Side-chain substitutions in a nanobody against an archaeal 4VR domain protein

The target is a 4-vinyl reductase (4VR) domain-containing protein from Archaea.

Target sequence: MTEVHHVKGIHLANVFRFVKWKRGILGLRRFQDEIKNIPDCAKADETTFVEKDWYDYELYMKLLNAADRICGNGDLSKIYEIGVWNIRNLGHLSYLARNPDINEFIEGAIKSWSNVYDFGGVELVESSANKMVIRYLGFPPAPEKCQYFKGSLTGMMELCGLHGKVEVNACNTEGSDYCEFVLTWE

Starting nanobody, numbered sequentially along the chain: QVQLVESGGGVVQPGRSLRLSCAASGSLSSLYVVGWYRQAPGKQRELVASINSIIGSINYADSVKGRFTISRDNSKNTMYLQMNSLKPEDTAVYYCYARRLVFTIGLNSDKYDYWGQGTQVTVSS

The two are predicted to dock like this:
């Protein structure tokens, strides 16, 4: 039996906010037209999805892909940007961003996983003065999600004032059981 | 996988000191919490001292505060417990302990823990 996976509504609402921010009201209207035939999306906007409510994870994935097509070229670059953008738009999870220290941020984010997803997981594999290795576990294989996580980690580093890069070390679409990222900074 | 091996246990008189060592086969820098537990005969295993490797905080059981000191040497991949002013009540098997920083929905937390084999400390006159 396949369990239905869920995600907090802040993530779905933020797709609408990102599209409006990135492409203005005309882009938002095109996005809304793109998604109108998805169940529960005929007249959806950023207020349709309540931040603390649980929504179908597959619906969220459809919204991400539609935003990538409308705001970009379907090459996943806008899914990465949504990941970065979401760190600045945490809503009810904003308590995670109160501390500019990357070590405390990542500890809080890992401990708060169940506040965002009802499936999957995350691990801090390695940490040192200028490097971290993060592993995301138990997600259905999708290159979109690896790009989203890459973006989220980039946003976390930027929020903490760290200048560096996030590299994909493994993606669960390429034979790995997880998505793994290496963060390095100056 | 991380393997932990304790050493330094033994029999000592009350008031004396011992230093326990825990050598790790994997990197201690990749571990969230490292520390020491102990189990006296007929009792449950209890925390003695720990280090949160991410934020650097150290925690001691009330019964050992001021007498025991936990430390580590990352260059030797080794953790230590300095036990001063030992009492008969400190008699126990001492276990080196480590835990990964991971959260996964639906998985048993026991899979995040590593335990040593234990070393006996006996405080008797």
């Amino acid at each position: 039996m396949t369990e239905v996976h869920h995600v907090k509504g802040i993530h779905l609402a933020n797709v609408f906010r990102f599209v409006k921010w990135k492409r203005g009201i005309l882009g938002l209207r095109r996005f809304q037209d793109e998604i109108k035939n998805i169940p529960d999306c005929a007249k959806a906007d950023e207020t349709t999805f309540v931040e603390k409510d649980w929504y179908d994870y597959e619906l969220y994935m459809k919204l991400l892909n539609a935003a990538d097509r409308i705001c970009g070229n379907g090459d996943l670059s806008k899914i990465y940007e949504i990941g970065v953008w979401n760190i600045r738009n945490l809503g009810h999870l904003s308590y995670l961003a109160r501390n500019p220290d990357i070590n405390e941020f990542i500890e809080g984010a890992i401990k708060s996983w169940s506040n965002v997803y009802d499936f999957g997981g995350v691990e801090l594999v390695e940490s040192s003065a200028n490097k971290m290795v993060i592993r995301y576990l138990g997600f259905p294989p999708a290159p979109e999600k690896c790009q989203y996580f890459k973006g989220s980690l980039t946003g976390m580093m930027e929020l903490c004032g760290l200048h560096g890069k996030v590299e994909v070390n493994a993606c669960n679409t390429e034979g790995s059981d997880y998505c793994e990222f290496v963060l390095t900074w100056e | 996988q991380v393997q932990l091996v304790e050493s330094g246990g033994g029999v000592v008189q009350p008031g004396r000191s011992l230093r326990l060592s825990c050598a790790a086969s994997g990197s201690l820098s990749s571990l969230y919490v490292v520390g020491w537990y102990r189990q006296a005969p007929g009792k449950q295993r209890e925390l003695v001292a720990s280090i949160n490797s991410i934020i650097g905080s150290i925690n001691y059981a009330d019964s050992v505060k001021g007498r025991f000191t936990i430390s580590r040497d990352n260059s030797k991949n080794t953790m230590y417990l300095q036990m001063n002013s030992l009492k008969p009540e400190d008699t126990a098997v001492y276990y080196c302990y480590a835990r990964r920083l991971v959260f996964t929905i639906g998985l048993n937390s026991d899979k995040y823990d590593y335990w040593g084999q234990g070393t006996q400390v006996t405080v008797s006159s």

All structures and binding effects described here are predicted by computation, not measured in a laboratory.

Trial 1 changes binder serine 30 to leucine, isoleucine 55 to valine, arginine 100 to asparagine and isoleucine 105 to valine. The predicted result is a large setback, with no reliable complex. Originally, Arg100 forms a salt bridge with target Glu123, Ile55 rests against target Glu107, and Ile105 lies against target Trp113, Ser114, Asp118 and Phe119. Lost charge or reduced bulk could be responsible.

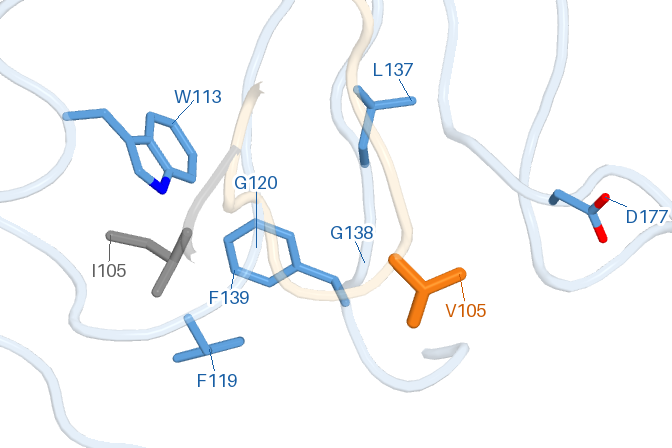
Isoleucine 105 to valine, overlaid on the earlier pose near target Trp113, Phe119 and Gly120, with the old side chain gray, the new one orange and target residues blue. Dashes in these pictures mark polar contacts in a single prediction; some don't hold up in repeat predictions, and the text doesn't count them.

Trial 2 changes arginine 100 to tyrosine, leucine 101 to tyrosine, phenylalanine 103 to isoleucine and threonine 104 to leucine. Our model suggests that these substitutions severely hinder recognition, leaving no dependable pose. In the working design, Leu101 and Phe103 of CDR3 both touch target Ile110 and form backbone hydrogen bonds with target Leu124 and Val122, respectively. The new side chains may disturb this pairing with the target's strand.

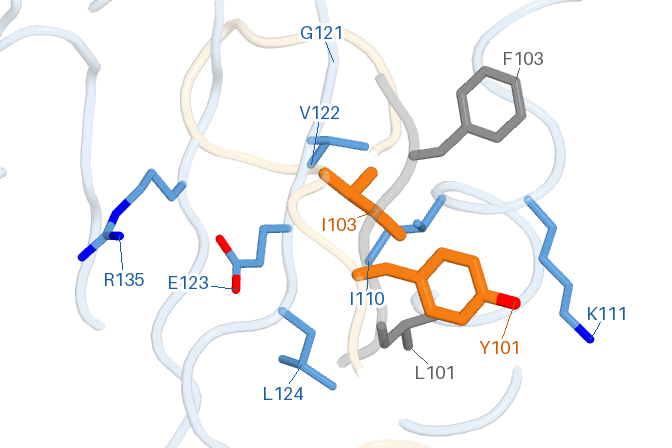
Phenylalanine 103 to isoleucine and leucine 101 to tyrosine, overlaid on the earlier pose near target Ile110, Val122 and Leu124.

Trial 3 changes only isoleucine 105 to leucine. The prediction is a steep regression, again without a credible pose. Besides its side-chain contacts, Ile105 hydrogen-bonds backbone to backbone with target Gly120. Leucine is equally large but branches farther from the backbone, so shape probably matters here.

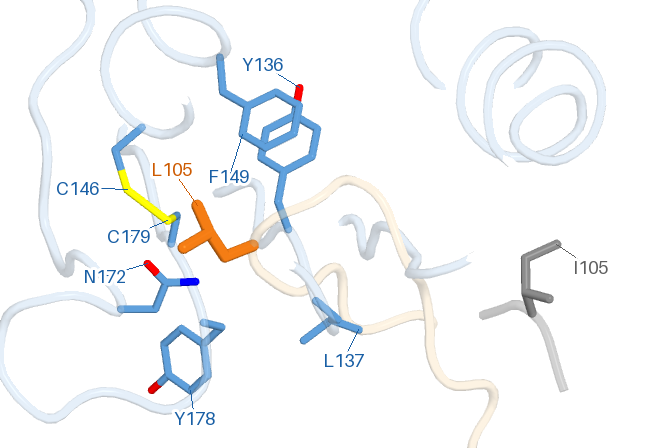
Isoleucine 105 to leucine, overlaid on the earlier pose, with target Tyr136, Leu137 and Phe149 among the residues drawn.

Trial 4 changes phenylalanine 103 to valine. Predicted binding is stronger, and the variant becomes the working design. Val103 retains contact with target Ile110 and Trp113 and the backbone bond to target Val122, giving up only target Ser114. A compact hydrophobic side chain that favors strand geometry may fit more comfortably than a ring.

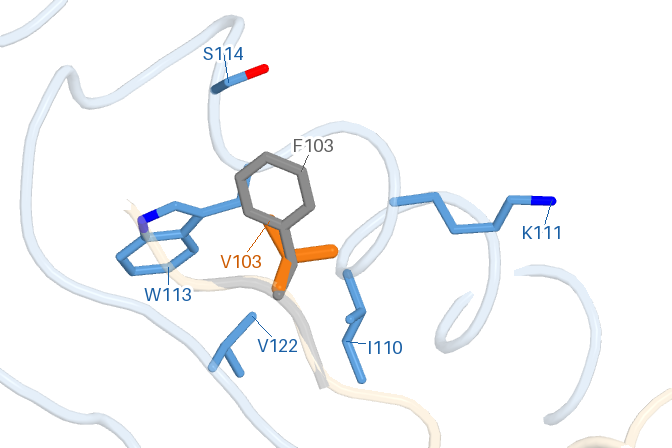
Phenylalanine 103 to valine beside target Ile110, Trp113 and Val122.

Trial 5 changes asparagine 52 to tryptophan, arginine 100 to phenylalanine, valine 102 to isoleucine and tyrosine 112 to histidine. The variant likely ranks far below the working design and cannot be placed reliably. Aromatic rings replace the side chains that hydrogen-bond to target Glu107 (Asn52) and pair with target Glu123 (Arg100). Both acids may lose suitable partners, though no substitution is isolated.

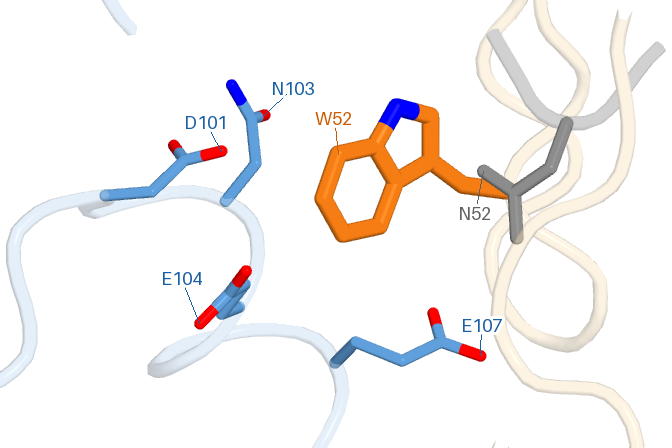
Asparagine 52 to tryptophan near target Asn103, Glu104 and Glu107.

Trial 6 changes serine 29 to asparagine, serine 30 to glycine, isoleucine 55 to phenylalanine and leucine 107 to phenylalanine. The computed change is neutral, and none is kept. Asn29 gains a backbone bond with target Ser127, Phe55 extends to target Asn103 and Glu104, and Phe107 settles against target Gly120, Leu137 and Gly138. Binder Asn52, however, loses its hydrogen bond to target Glu107, perhaps offsetting these gains.

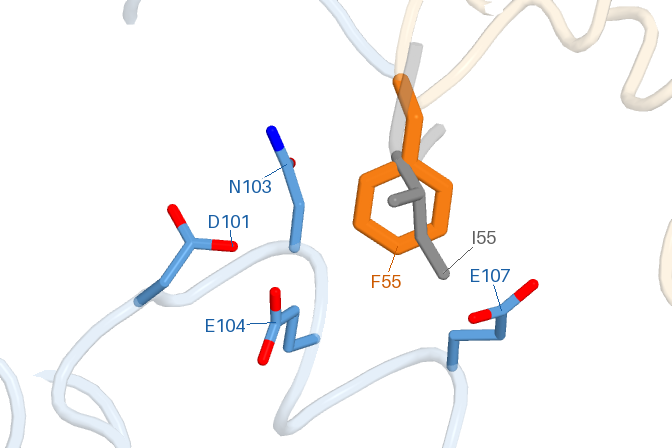
Isoleucine 55 to phenylalanine beside target Asn103, Glu104 and Glu107.

Trial 7 changes isoleucine 54 to leucine and valine 102 to isoleucine. Our model suggests that the pair enhances recognition, and both are carried forward. In CDR2, Leu54 keeps its predecessor's contacts with target Asn103 and Leu124, reaches target Glu107, and adds a hydrogen bond from its backbone to that same asparagine. Ile102 still touches target Glu123 and now meets target Leu137. Either closer fit could contribute.

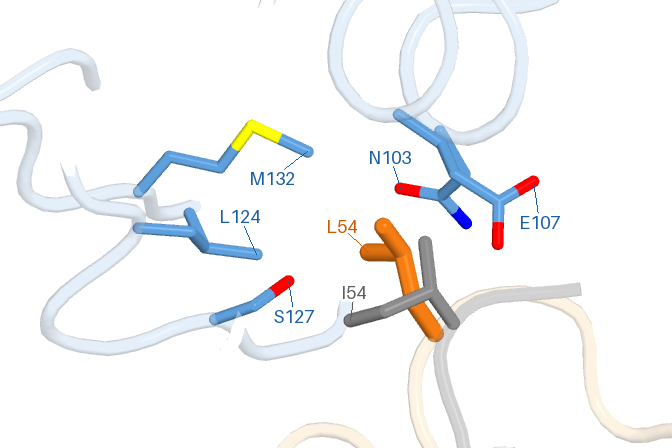
Isoleucine 54 to leucine beside target Asn103, Glu107 and Leu124.

Trial 8 changes serine 29 to aspartate, serine 30 to tyrosine, tyrosine 32 to phenylalanine and valine 103 to aspartate. Predicted binding regresses sharply, and no trustworthy complex emerges. Phe32 lacks the hydroxyl with which Tyr32 hydrogen-bonds to target Glu107 and Lys111. Asp103 would bring a charge against the nonpolar target residues Ile110 and Trp113. Both are plausible costs.

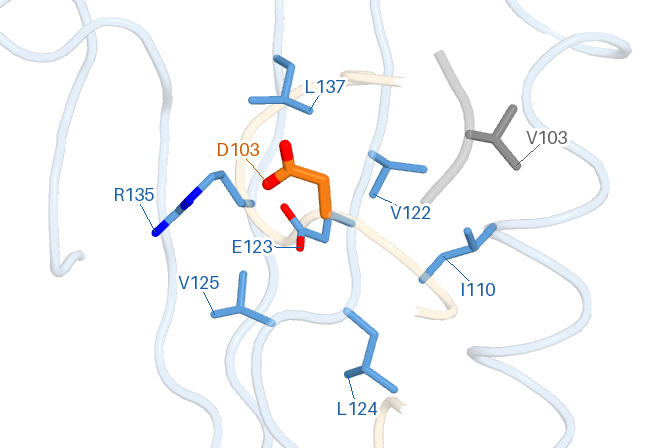
Valine 103 to aspartate, overlaid on the earlier pose near target Ile110, Val122 and Leu124.

Trial 9 changes tyrosine 32 to histidine and leucine 101 to tyrosine. Modelled binding is much weaker than for the working design. The nanobody adopts a different pose, with His32 bonding to the backbone of target Asp75 and Tyr101 lying against target Leu76 and Pro143. Histidine may be too short to bridge target Glu107 and Lys111, or tyrosine too bulky for the space between target Ile110 and Leu124.

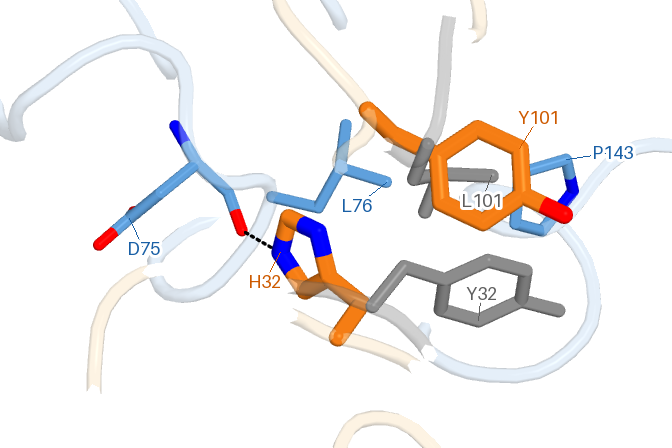
Leucine 101 to tyrosine and tyrosine 32 to histidine near target Asp75, Leu76 and Pro143, with the old binder overlaid on the new pose.

Trial 10 changes arginine 100 to lysine and leucine 107 to glutamine. The variant likely ranks far below the working design, with no convincing pose. Lysine preserves the charge that pairs with target Glu123, though with different geometry, while glutamine puts a polar group where leucine grazes target Leu137. These contacts do not readily explain so large a drop.

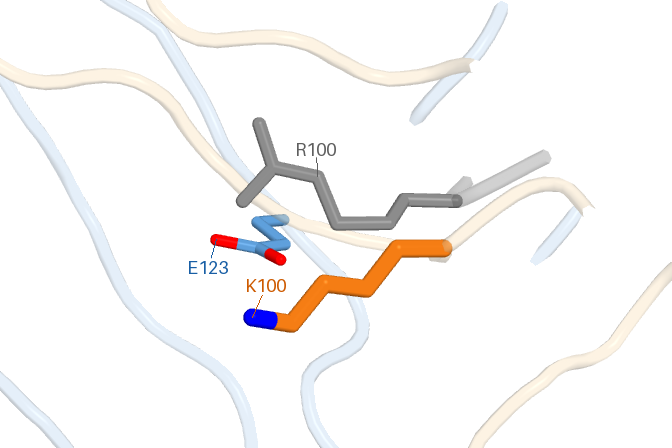
Arginine 100 to lysine, overlaid on the earlier pose beside target Glu123.

Trial 11 changes only serine 29 to leucine, in CDR1. The predicted result is a setback. Ser29 brushes target Ser127, whereas Leu29 finds no stable partner. Binder Leu31 gains contact with target Glu126, but binder Tyr32 loses its hydrogen bond and packing with target Lys111, suggesting an unfavorable loop shift in this background.

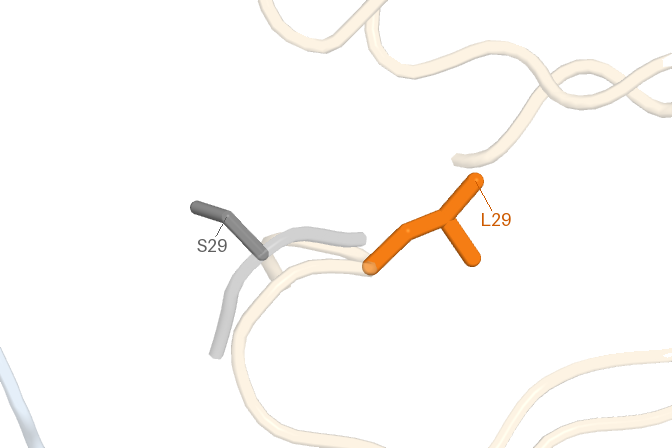
Serine 29 to leucine, with the old binder overlaid on the new pose and no target residue near enough to draw.

Trial 12 changes serine 29 to leucine, valine 34 to methionine, arginine 100 to lysine and isoleucine 102 back to valine. Our model suggests that the combination enhances recognition, and it becomes the working design. Leu29 now forms a backbone bond with target Ser127 and rests on target Ser128. Lys100 gives up the salt bridge with target Glu123, Val102 no longer reaches target Leu137, and position 34 still has no lasting target contact. Given trials 10 and 11, the effects of Leu29 and Lys100 appear to depend on their companions.

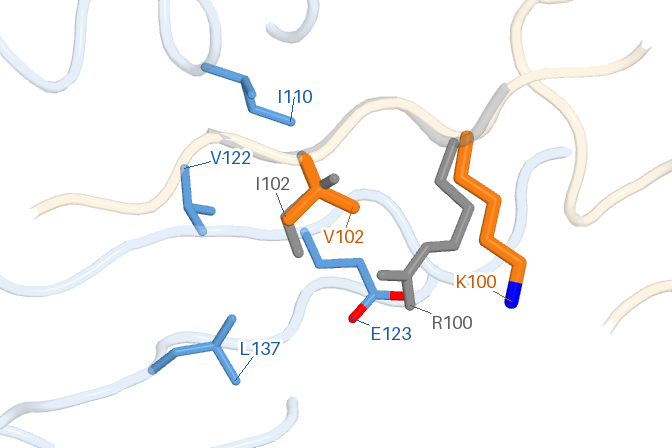
Isoleucine 102 to valine and arginine 100 to lysine near target Val122, Glu123 and Leu137.

Trial 13 changes serine 30 to phenylalanine and valine 103 to tyrosine. The prediction is a regression. Phe30 spreads over target Leu124, Glu126 and Ser127 and gains a backbone bond with target Val125. Tyr103 adds target Lys111 and Ser114, and binder Lys100 gains a salt bridge with target Glu123. Yet binder Leu29 loses its backbone bond with target Ser127. That loss may outweigh the additions, and trial 4 also favors valine over a ring at 103.

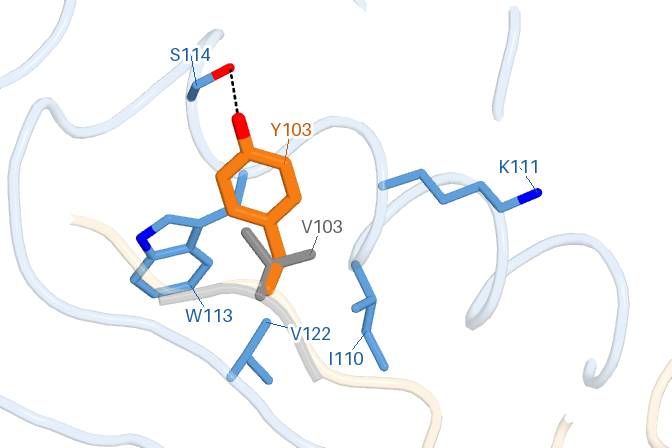
Valine 103 to tyrosine beside target Ile110, Lys111, Trp113 and Ser114.

Trial 14 changes serine 30 to glycine, tyrosine 32 to phenylalanine, leucine 54 to isoleucine and threonine 104 to valine. Predicted binding is far weaker. Phe32 still lies against target Glu107 and Lys111 but hydrogen-bonds to neither. Ile54 loses the hydrogen bond to target Asn103 and contact with target Ile106 and Glu107. Positions 30 and 104 remain peripheral, so the lost bonds are the likelier cause, despite a salt bridge between binder Lys100 and target Glu123.

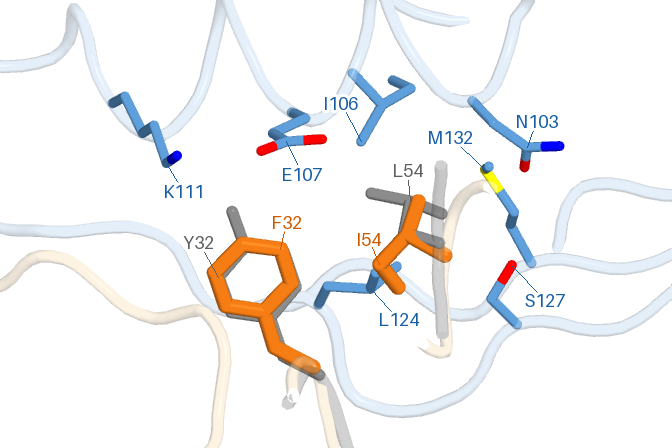
Leucine 54 to isoleucine and tyrosine 32 to phenylalanine near target Asn103, Ile106, Glu107 and Lys111.

Trial 15 changes leucine 29 to isoleucine and isoleucine 55 to valine. The variant likely ranks far below the working design. Val55 keeps target Glu104 and Glu107 and adds target Asn103, but Ile29 loses its hold on target Ser127 and Ser128. Binder Leu31 moves against the target strand, and binder Tyr32 loses its hydrogen bonds to target Glu107 and Lys111. A displaced CDR1 may explain the decline.

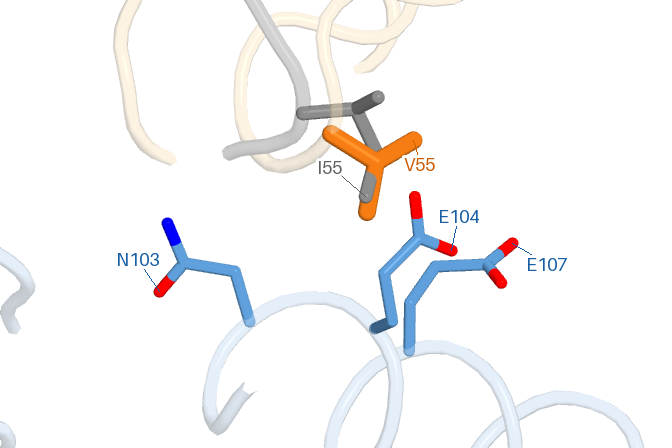
Isoleucine 55 to valine beside target Asn103, Glu104 and Glu107.

The best design is that of trial 12, predicted to bind far better than the start, with a confidently modelled interface. It differs from the start by Leu29, Met34, Leu54, Lys100 and Val103.

Final sequence: QVQLVESGGGVVQPGRSLRLSCAASGSLLSLYVMGWYRQAPGKQRELVASINSLIGSINYADSVKGRFTISRDNSKNTMYLQMNSLKPEDTAVYYCYARKLVVTIGLNSDKYDYWGQGTQVTVSS

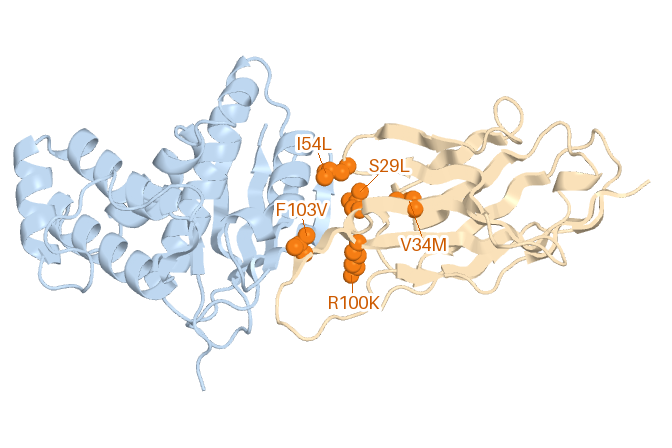
The final complex, with the target pale blue, the binder pale orange and side chains that differ from the start as orange spheres.

Against this target, the predictions favor a CDR3 whose backbone pairs with target Leu124, Val122 and Gly120 through binder positions 101, 103 and 105. Their preferred side chains are aliphatic: leucine at 101, compact valine at 103 and isoleucine at 105, together covering target Ile110 and Trp113. The latter two preferences have support from single substitutions. Binder Leu107 adds packing around target Leu137.

Along the target helix, the predictions favor binder Tyr32 bonding to Glu107 and Lys111, binder Asn52 bonding to Glu107, and binder Leu54 fitting between Asn103 and Leu124. Binder Leu29 appears useful when it can pair with target Ser127. Position 100 is positively charged in every improved design, although its salt bridge seems dispensable. The predictions argue against leucine at 105 and, less directly, against replacing Tyr32, placing a ring at 101 or 103 or a charge at 103, and adding contacts at the expense of existing hydrogen bonds.